Fitting a nanobody to a polysaccharide biosynthesis domain

A surface that mixes charged side chains, aromatic rings and exposed backbone is an awkward thing to bind. Hydrophobic groups need covering, yet every polar group that loses its water needs a new partner. That is the problem posed by this site on a polysaccharide biosynthesis domain-containing protein from Opisthokonta.

Target sequence: MDPKFLKLTKLDEKIYSTFRETFKELDIKLLKPDDLKSDEAKETWRPFCNQFEGLIEDFNYGTLLRLDCEKDYTEENTIFATRVQFFAVEIARNREGYNNTVFMSKSSKS

Starting nanobody: QVQLQESGGGLVQAGGSLRLSCAASGTTLSGAAMGWYRQAPGKEREFVAAIDFDGITAYADSVKGRFTISRDNAKNTVYLQMNSLKPEDTAVYYCAVWGISPSSNDLQFYWGQGTQVTVSS

Structure prediction before any mutation:
């Protein structure tokens, strides 16, 4: 299935629109750790994530998130994130065409 | 508060195996990401392995294929099975939990006290 049509949550449209309104220029093809973990980043991410409390059941559960969308879960390409952070980044990656490489790889690995 | 208790460390010959355990109290691990880090004398603490609440794992290159992280949510415990141990695996191993703070909605890292693993040549 083309990643652009994947649904991750019932609120994908809200998550994506709010994400790009809040993080207009964030490079989601290659995230830097400071994009999530610096004091400045946390001050922006906290209210963003908290708006989904009660709307997404496990909104603040701990996930692993890839930094480079073209690489797998390795030590240097993995960061701890909240579930809402994971959704925001991965929905945007799917919609903006950055996960097509991963999609093609999974299809060839059948 | 959140408390992490490691066990299973010790002295082992090269080529041997150990299994580390980390039991958590004061929080549930079912929603947490968890990991193991290690610190050898005079070196910085380094990543070993992590597992998220869905069971996705990541490993340091130096341990991939030899170490396996796993979790048992019913026992509120994370494990590290260490096989084919080498002298360079000698370190204090720390359990880490990326979990919800009891006092806030934020995820925070909680660290255990550490357990010594010594691999003799």
């Amino acid at each position: 299935m083309d990643p652009k049509f994947l649904k991750l949550t019932k609120l994908d449209e809200k998550i994506y629109s709010t994400f790009r309104e809040t993080f207009k220029e964030l490079d989601i093809k290659l995230l830097k750790p400071d994009d999530l973990k610096s004091d400045e980043a946390k001050e922006t991410w906290r209210p963003f994530c908290n708006q989904f409390e009660g709307l997404i059941e496990d909104f603040n559960y701990g996930t692993l998130l890839r930094l480079d969308c073209e690489k797998d879960y390795t030590e240097e390409n993995t960061i701890f994130a909240t579930r809402v952070q994971f959704f925001a980044v991965e929905i945007a990656r799917n919609r903006e065409g950055y996960n097509n490489t991963v999609f093609m790889s999974k299809s060839s690995k059948s | 508060q959140v408390q992490l208790q490691e066990s299973g460390g010790g002295l082992v010959q090269a080529g041997g195996s150990l299994r580390l355990s980390c039991a958590a109290s004061g929080t549930t691990l079912s929603g947490a990401a968890m990991g193991w880090y290690r610190q050898a004398p005079g070196k910085e603490r380094e990543f070993v392995a992590a597992i998220d609440f869905d069971g996705i794992t990541a490993y340091a290159d130096s341990v991939k294929g030899r170490f396996t992280i796993s979790r048992d949510n019913a026992k509120n415990t994370v494990y590290l099975q260490m096989n084919s141990l080498k002298p360079e695996d000698t370190a204090v191993y720390y359990c880490a939990v990326w979990g919800i703070s009891p006092s806030s909605n934020d995820l925070q890292f909680y660290w255990g006290q550490g357990t010594q693993v010594t691999v003799s040549s």

The structures and outcomes here all come from computation, and none is a measurement. Residues are numbered sequentially along each chain, without an antibody numbering scheme. A script chooses the changes, and each variant is built from and compared with the best design so far, the incumbent.

At the outset, the nanobody's CDR1 and CDR2 loops lie against the target's strand residues G62, T63 and L64. Side chains from all three CDRs gather around target F80, and two binder aspartates pair with target R46 and R83.

What does A to N at position 32 do in CDR1? Prediction: affinity is about the same. The alanine only grazes target G62, while the asparagine rests against target Y61. Nearby contacts reshuffle: binder A33 gains a backbone hydrogen bond to target G62 as binder G31 loses one, and binder D52 swaps its bond to target L64 for a salt bridge with target K106. Gains and losses may cancel, and the incumbent stays.

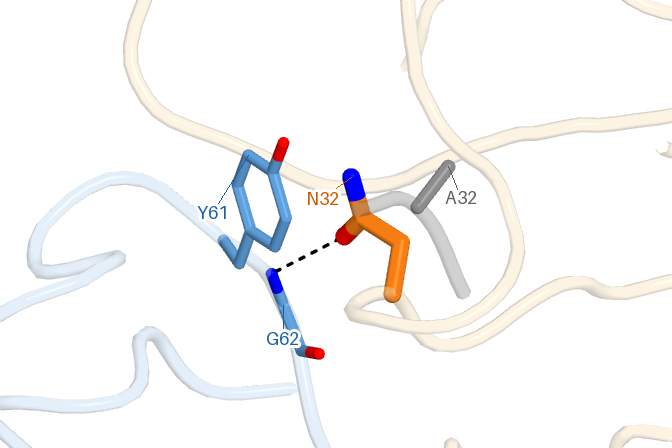
A to N at position 32 beside target Y61 and G62, with the old side chain gray, the new one orange and target residues blue. The close-ups each come from a single predicted structure, whose polar contacts are dashed; some don't hold up in repeat predictions, and the text doesn't count them.

How does D to V at position 106, in CDR3, fare? Prediction: the variant scores below the incumbent. The aspartate forms a salt bridge with target R46, which uncharged valine cannot do. That loss is a plausible cause, though the variant cannot be placed reliably on the target.

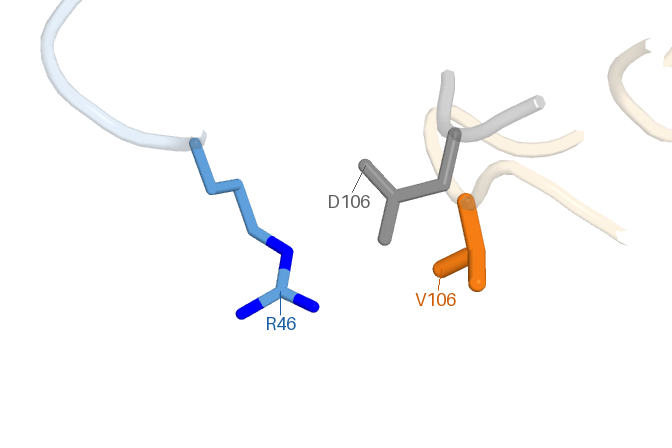
D to V at position 106 near target R46, with the variant laid onto the earlier design's pose.

What about A to H at position 33, in CDR1? Prediction: affinity is far lower. The alanine nestles against target G62 and F80. The histidine variant has no dependable pose, but a ring probably needs more room than this spot offers.

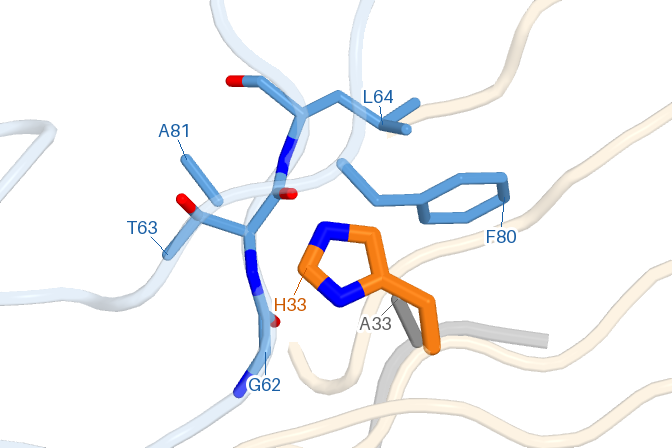
A to H at position 33, laid onto the earlier design's pose, among target G62, T63, L64 and F80.

What follows from T to W at position 57, in CDR2? Prediction: this is a poorer predicted binder. The threonine only brushes target L64 and Y73, so it has little contact to lose. Tryptophan's bulk may disturb the loop, but its placement is too uncertain to tell.

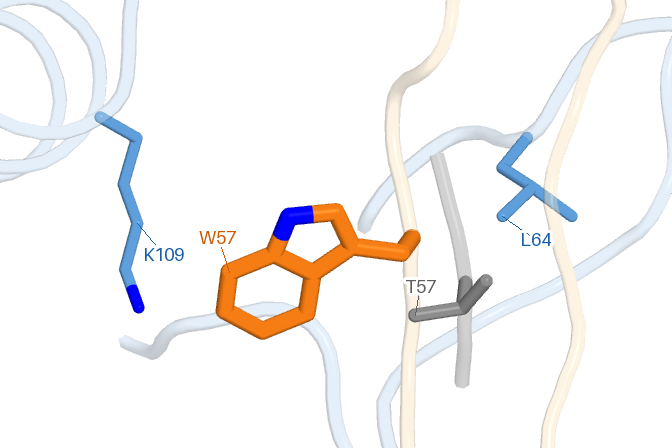
T to W at position 57, with target L64 and K109.

And Y to L at position 59, at the end of CDR2? Prediction: affinity is lower. The tyrosine has just a glancing contact with target E75, and the leucine variant yields no trustworthy pose. The contacts do not explain this drop.

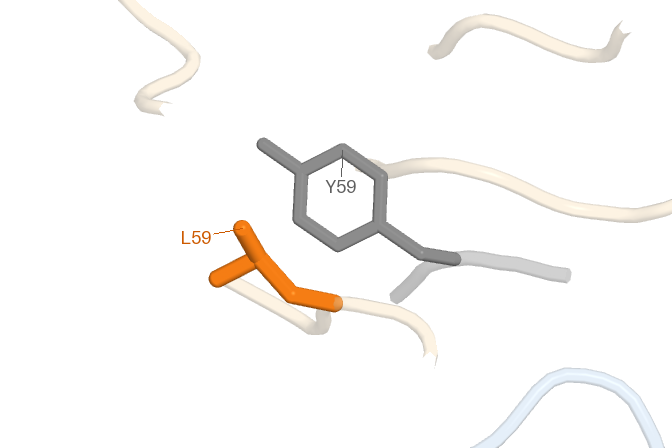
Y to L at position 59, with no target residue close enough to be drawn.

What happens with A to T at position 50, in CDR2? Prediction: the variant scores far below the incumbent. Alanine's methyl group sits against target L64 and F80. Threonine brings a branch and a hydroxyl to this hydrophobic patch, and crowding is a reasonable guess, although the resulting pose is unreliable.

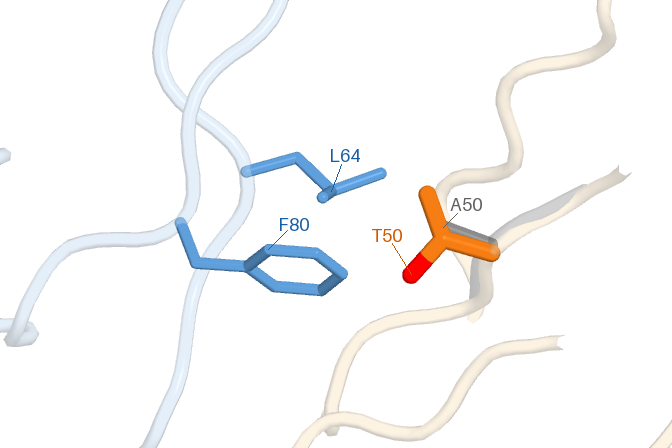
A to T at position 50 beside target L64 and F80, with the variant laid onto the earlier design's pose.

How does A to T at position 33 compare? Prediction: affinity is far lower, and again no pose is dependable. Threonine is smaller than histidine, yet both fare badly. Together they suggest that the space by target G62 and F80 admits little more than a methyl group.

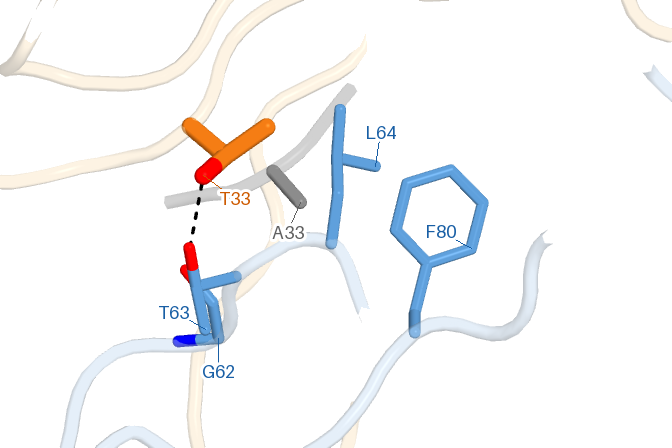
A to T at position 33, with target G62, T63, L64 and F80.

What does G to V at position 31 bring to CDR1? Prediction: the variant is a poorer predicted binder. The glycine makes a backbone hydrogen bond with target G62. Valine branches close to the backbone and may restrict the loop's shape, though no clear pose emerges to check this. The starting design remains the incumbent.

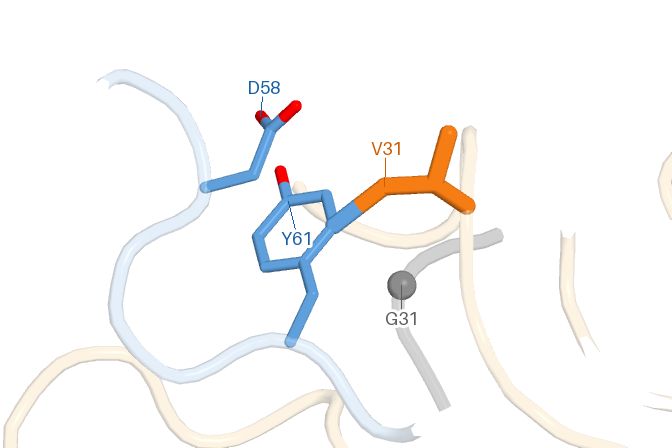
G to V at position 31, near target D58 and Y61.

Does N to W at position 105, in CDR3, make a difference? Prediction: affinity is essentially unchanged. The asparagine skims target N50, whereas tryptophan lies against target R46, C49 and T82. Meanwhile binder F53 loses contact with target R83. The added contact brings no net gain, and the change is dropped.

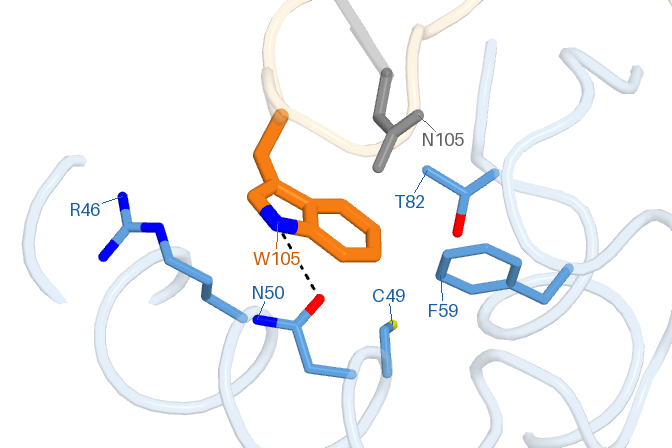
N to W at position 105 with target R46, C49, N50 and T82, the old binder laid onto the new pose.

What comes of D to R at position 54, in CDR2? Prediction: affinity is far higher. The aspartate's salt bridge with target R83 disappears, but arginine hydrogen bonds to target Y73 and the backbone of target L64, and leans on target F86. Its long chain and hydrogen-donating tip seem to suit this mixed polar and aromatic patch.

The neighbours adjust too. Binder A33 takes over the backbone bond to target G62 from binder G31, whose backbone now bonds to target R83, and binder F53 leaves target Y61. This variant becomes the incumbent.

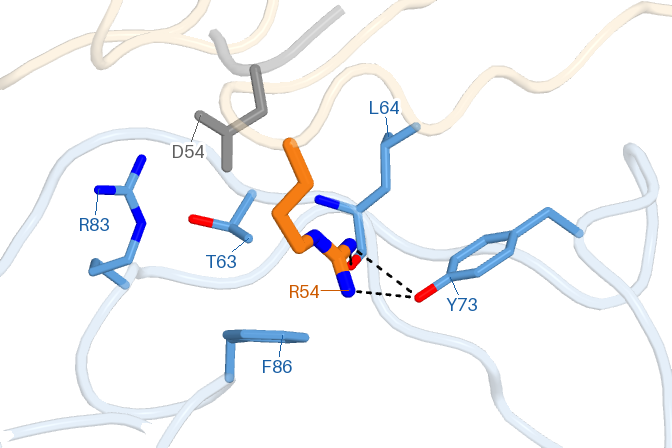
D to R at position 54, with target L64, Y73, R83 and F86.

Next door, what does F to L at position 53 do? Prediction: it scores below the new incumbent. Phenylalanine rests on target T63 and R83, while leucine hardly reaches R83. Binder D52 gains a hydrogen bond to target T63, but binder G31 loses its bond to target R83. The flat ring may support that arginine better than leucine can.

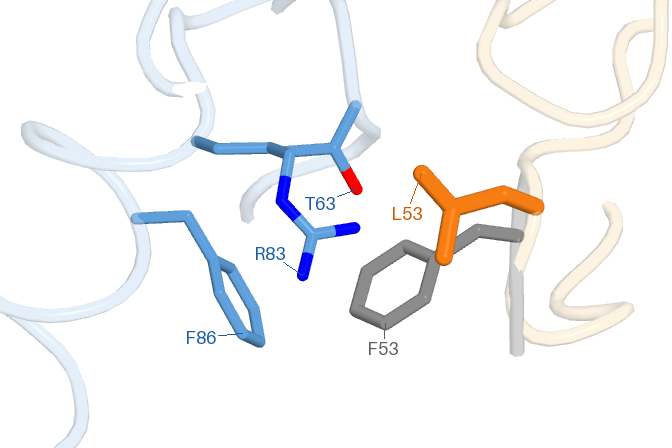
F to L at position 53, with target T63, R83 and F86.

How does R to W at position 54 turn out? Prediction: this is a much poorer predicted binder. Tryptophan contacts target R83, F86 and F87 but makes neither of arginine's hydrogen bonds. The bond from binder G31 to target R83 also goes, as does some CDR2 packing. Aromatic contact apparently cannot replace the polar anchoring.

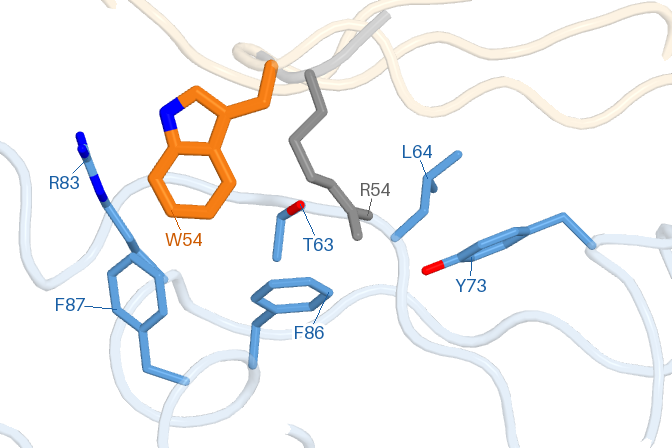
R to W at position 54, with target L64, Y73, R83, F86 and F87.

What does A to N at position 32 do now that binder R54 is present? Prediction: the variant scores about level with the incumbent. Both residues lie against target Y61, and asparagine adds a hydrogen bond to the backbone of target G62. That bond may only repay the cost of shedding water. Alanine stays.

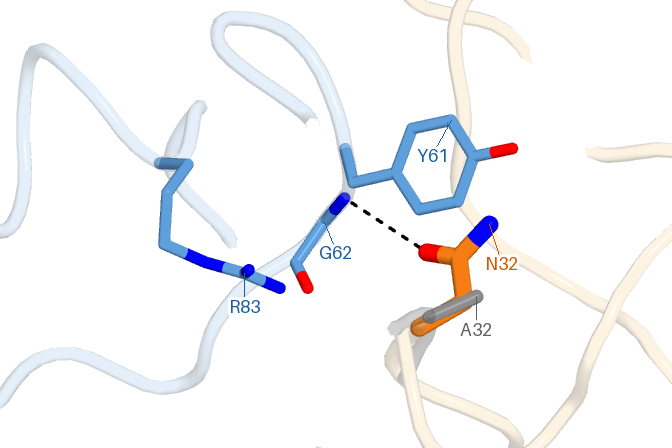
A to N at position 32, with target Y61, G62 and R83.

What about A to I at position 50? Prediction: affinity is far lower. Isoleucine still touches target L64 and F80, but binder A33 loses target F80 and binder A58 loses target T78. The larger side chain seems to prop the surfaces apart. Since polar threonine also fares badly, size or branching is the likelier problem.

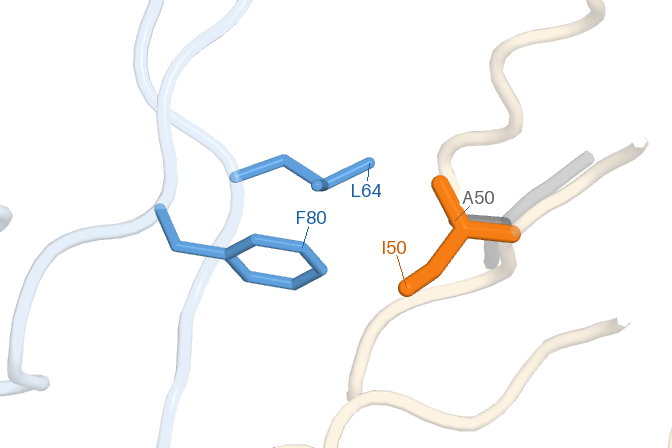
A to I at position 50, beside target L64 and F80.

Does T to D at position 57 matter? Prediction: affinity holds roughly steady. Like threonine, aspartate makes only marginal contact with target L64 and Y73, while binder W98 picks up target A81. This peripheral position seems to accept a small polar residue more readily than tryptophan. The incumbent is kept.

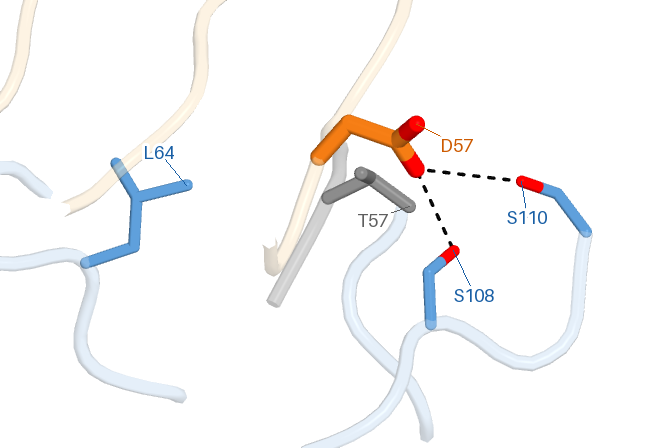
T to D at position 57, with target L64, S108 and S110.

What results from R to V at position 54? Prediction: the variant scores far below the incumbent. Valine keeps no consistent contact with the target, and binder D52 loses its hydrogen bond to the backbone of target L64. A short nonpolar side chain appears unable to reach arginine's partners.

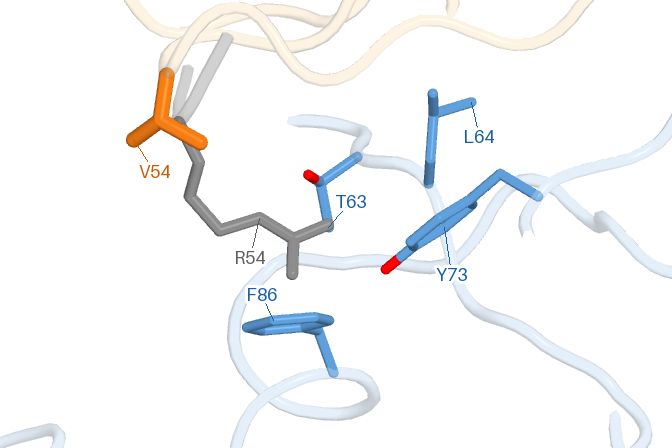
R to V at position 54, with target T63, L64, Y73 and F86.

And R to F at position 54? Prediction: affinity is far lower. The ring settles against target T63 and S110, and arginine's hydrogen bonds are gone. Binder F53 also loses target T63 and R83, and binder G31 loses target R83. The results at this position suggest a need for both reach and hydrogen bond donors.

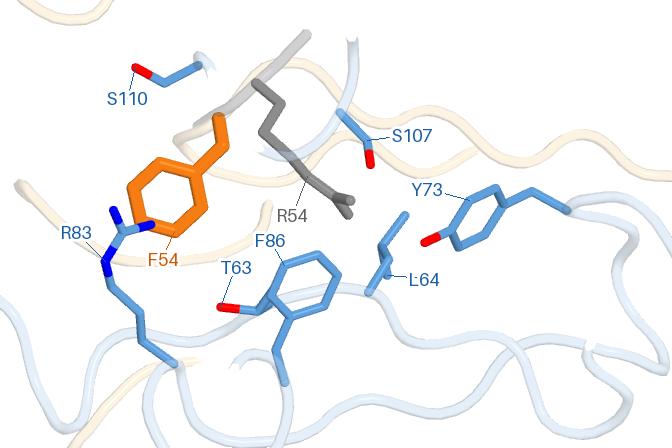
R to F at position 54, with target T63, L64, Y73, F86 and S110.

How does G to R at position 31 fare? Prediction: this is a better predicted binder. The backbone hydrogen bond to target R83 survives, while the new side chain lies along target D58 and Y61 and forms a salt bridge with D58. Binder W98 also gains contact with target A81. Unlike valine, tried on the starting design, arginine is unbranched near the backbone and carries a complementary charge, which may explain the difference. This variant becomes the incumbent.

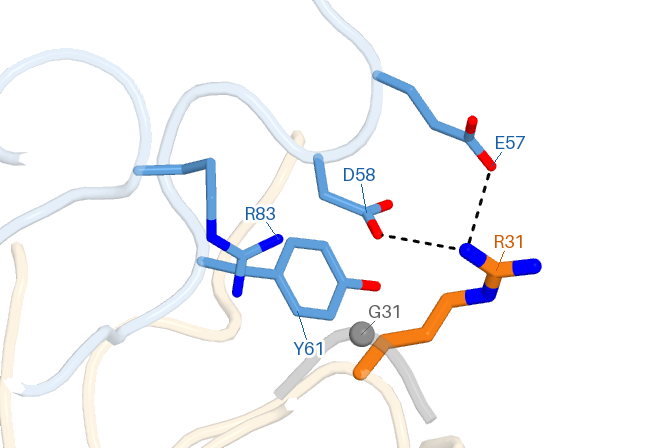
G to R at position 31, with target E57, D58, Y61 and R83.

What does D to L at position 52, in CDR2, do? Prediction: affinity is far lower. The aspartate contacts target T63 and L64 and hydrogen bonds to the L64 backbone. Leucine touches target L64 and Y73 without that bond, and the pose shifts. Some new contacts form, but binder A33 loses its hold on target G62 and F80. The aspartate probably helps keep the loops aligned with the target's strand.

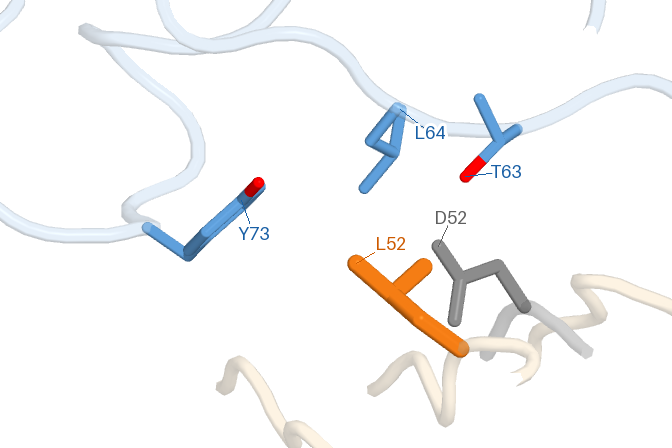
D to L at position 52, with target T63, L64 and Y73.

The best design overall carries two changes, D to R at position 54 and G to R at position 31. Its modelled interface is confident, and its predicted affinity is far higher than that of the start.

Final nanobody: QVQLQESGGGLVQAGGSLRLSCAASGTTLSRAAMGWYRQAPGKEREFVAAIDFRGITAYADSVKGRFTISRDNAKNTVYLQMNSLKPEDTAVYYCAVWGISPSSNDLQFYWGQGTQVTVSS

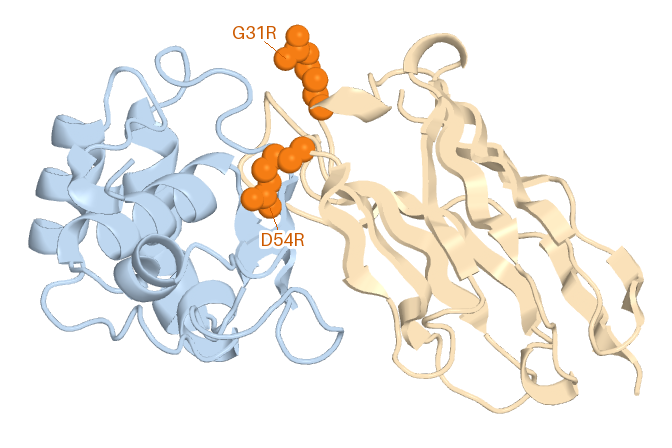
The final complex, with the target pale blue, the binder pale orange and the side chains that differ from the start as orange spheres.

The predictions favor a close-fitting centre with long polar side chains around it. Binder positions 33 and 50 do best as alanine, tucked against target G62, L64 and F80. Position 52 favors aspartate, which bonds to the target backbone, and position 53 favors phenylalanine against target T63 and R83. Arginine at position 54 links target L64, Y73 and F86, while arginine at position 31 pairs with target D58. In CDR3, binder W98 and F109 cover target F80, and binder W98 and G99 make backbone bonds with target G62, though none of these is varied.

The predictions argue against added bulk at positions 33 and 50, hydrophobic replacements at 52 and 54, and leucine at 53. With less structural evidence, they also disfavor valine at 31 or 106, tryptophan at 57 and leucine at 59. Extra contacts at positions 32 and 105 bring no predicted benefit, so what counts appears to be a side chain that finds a suitable partner while leaving the close fit around target G62 and F80 intact.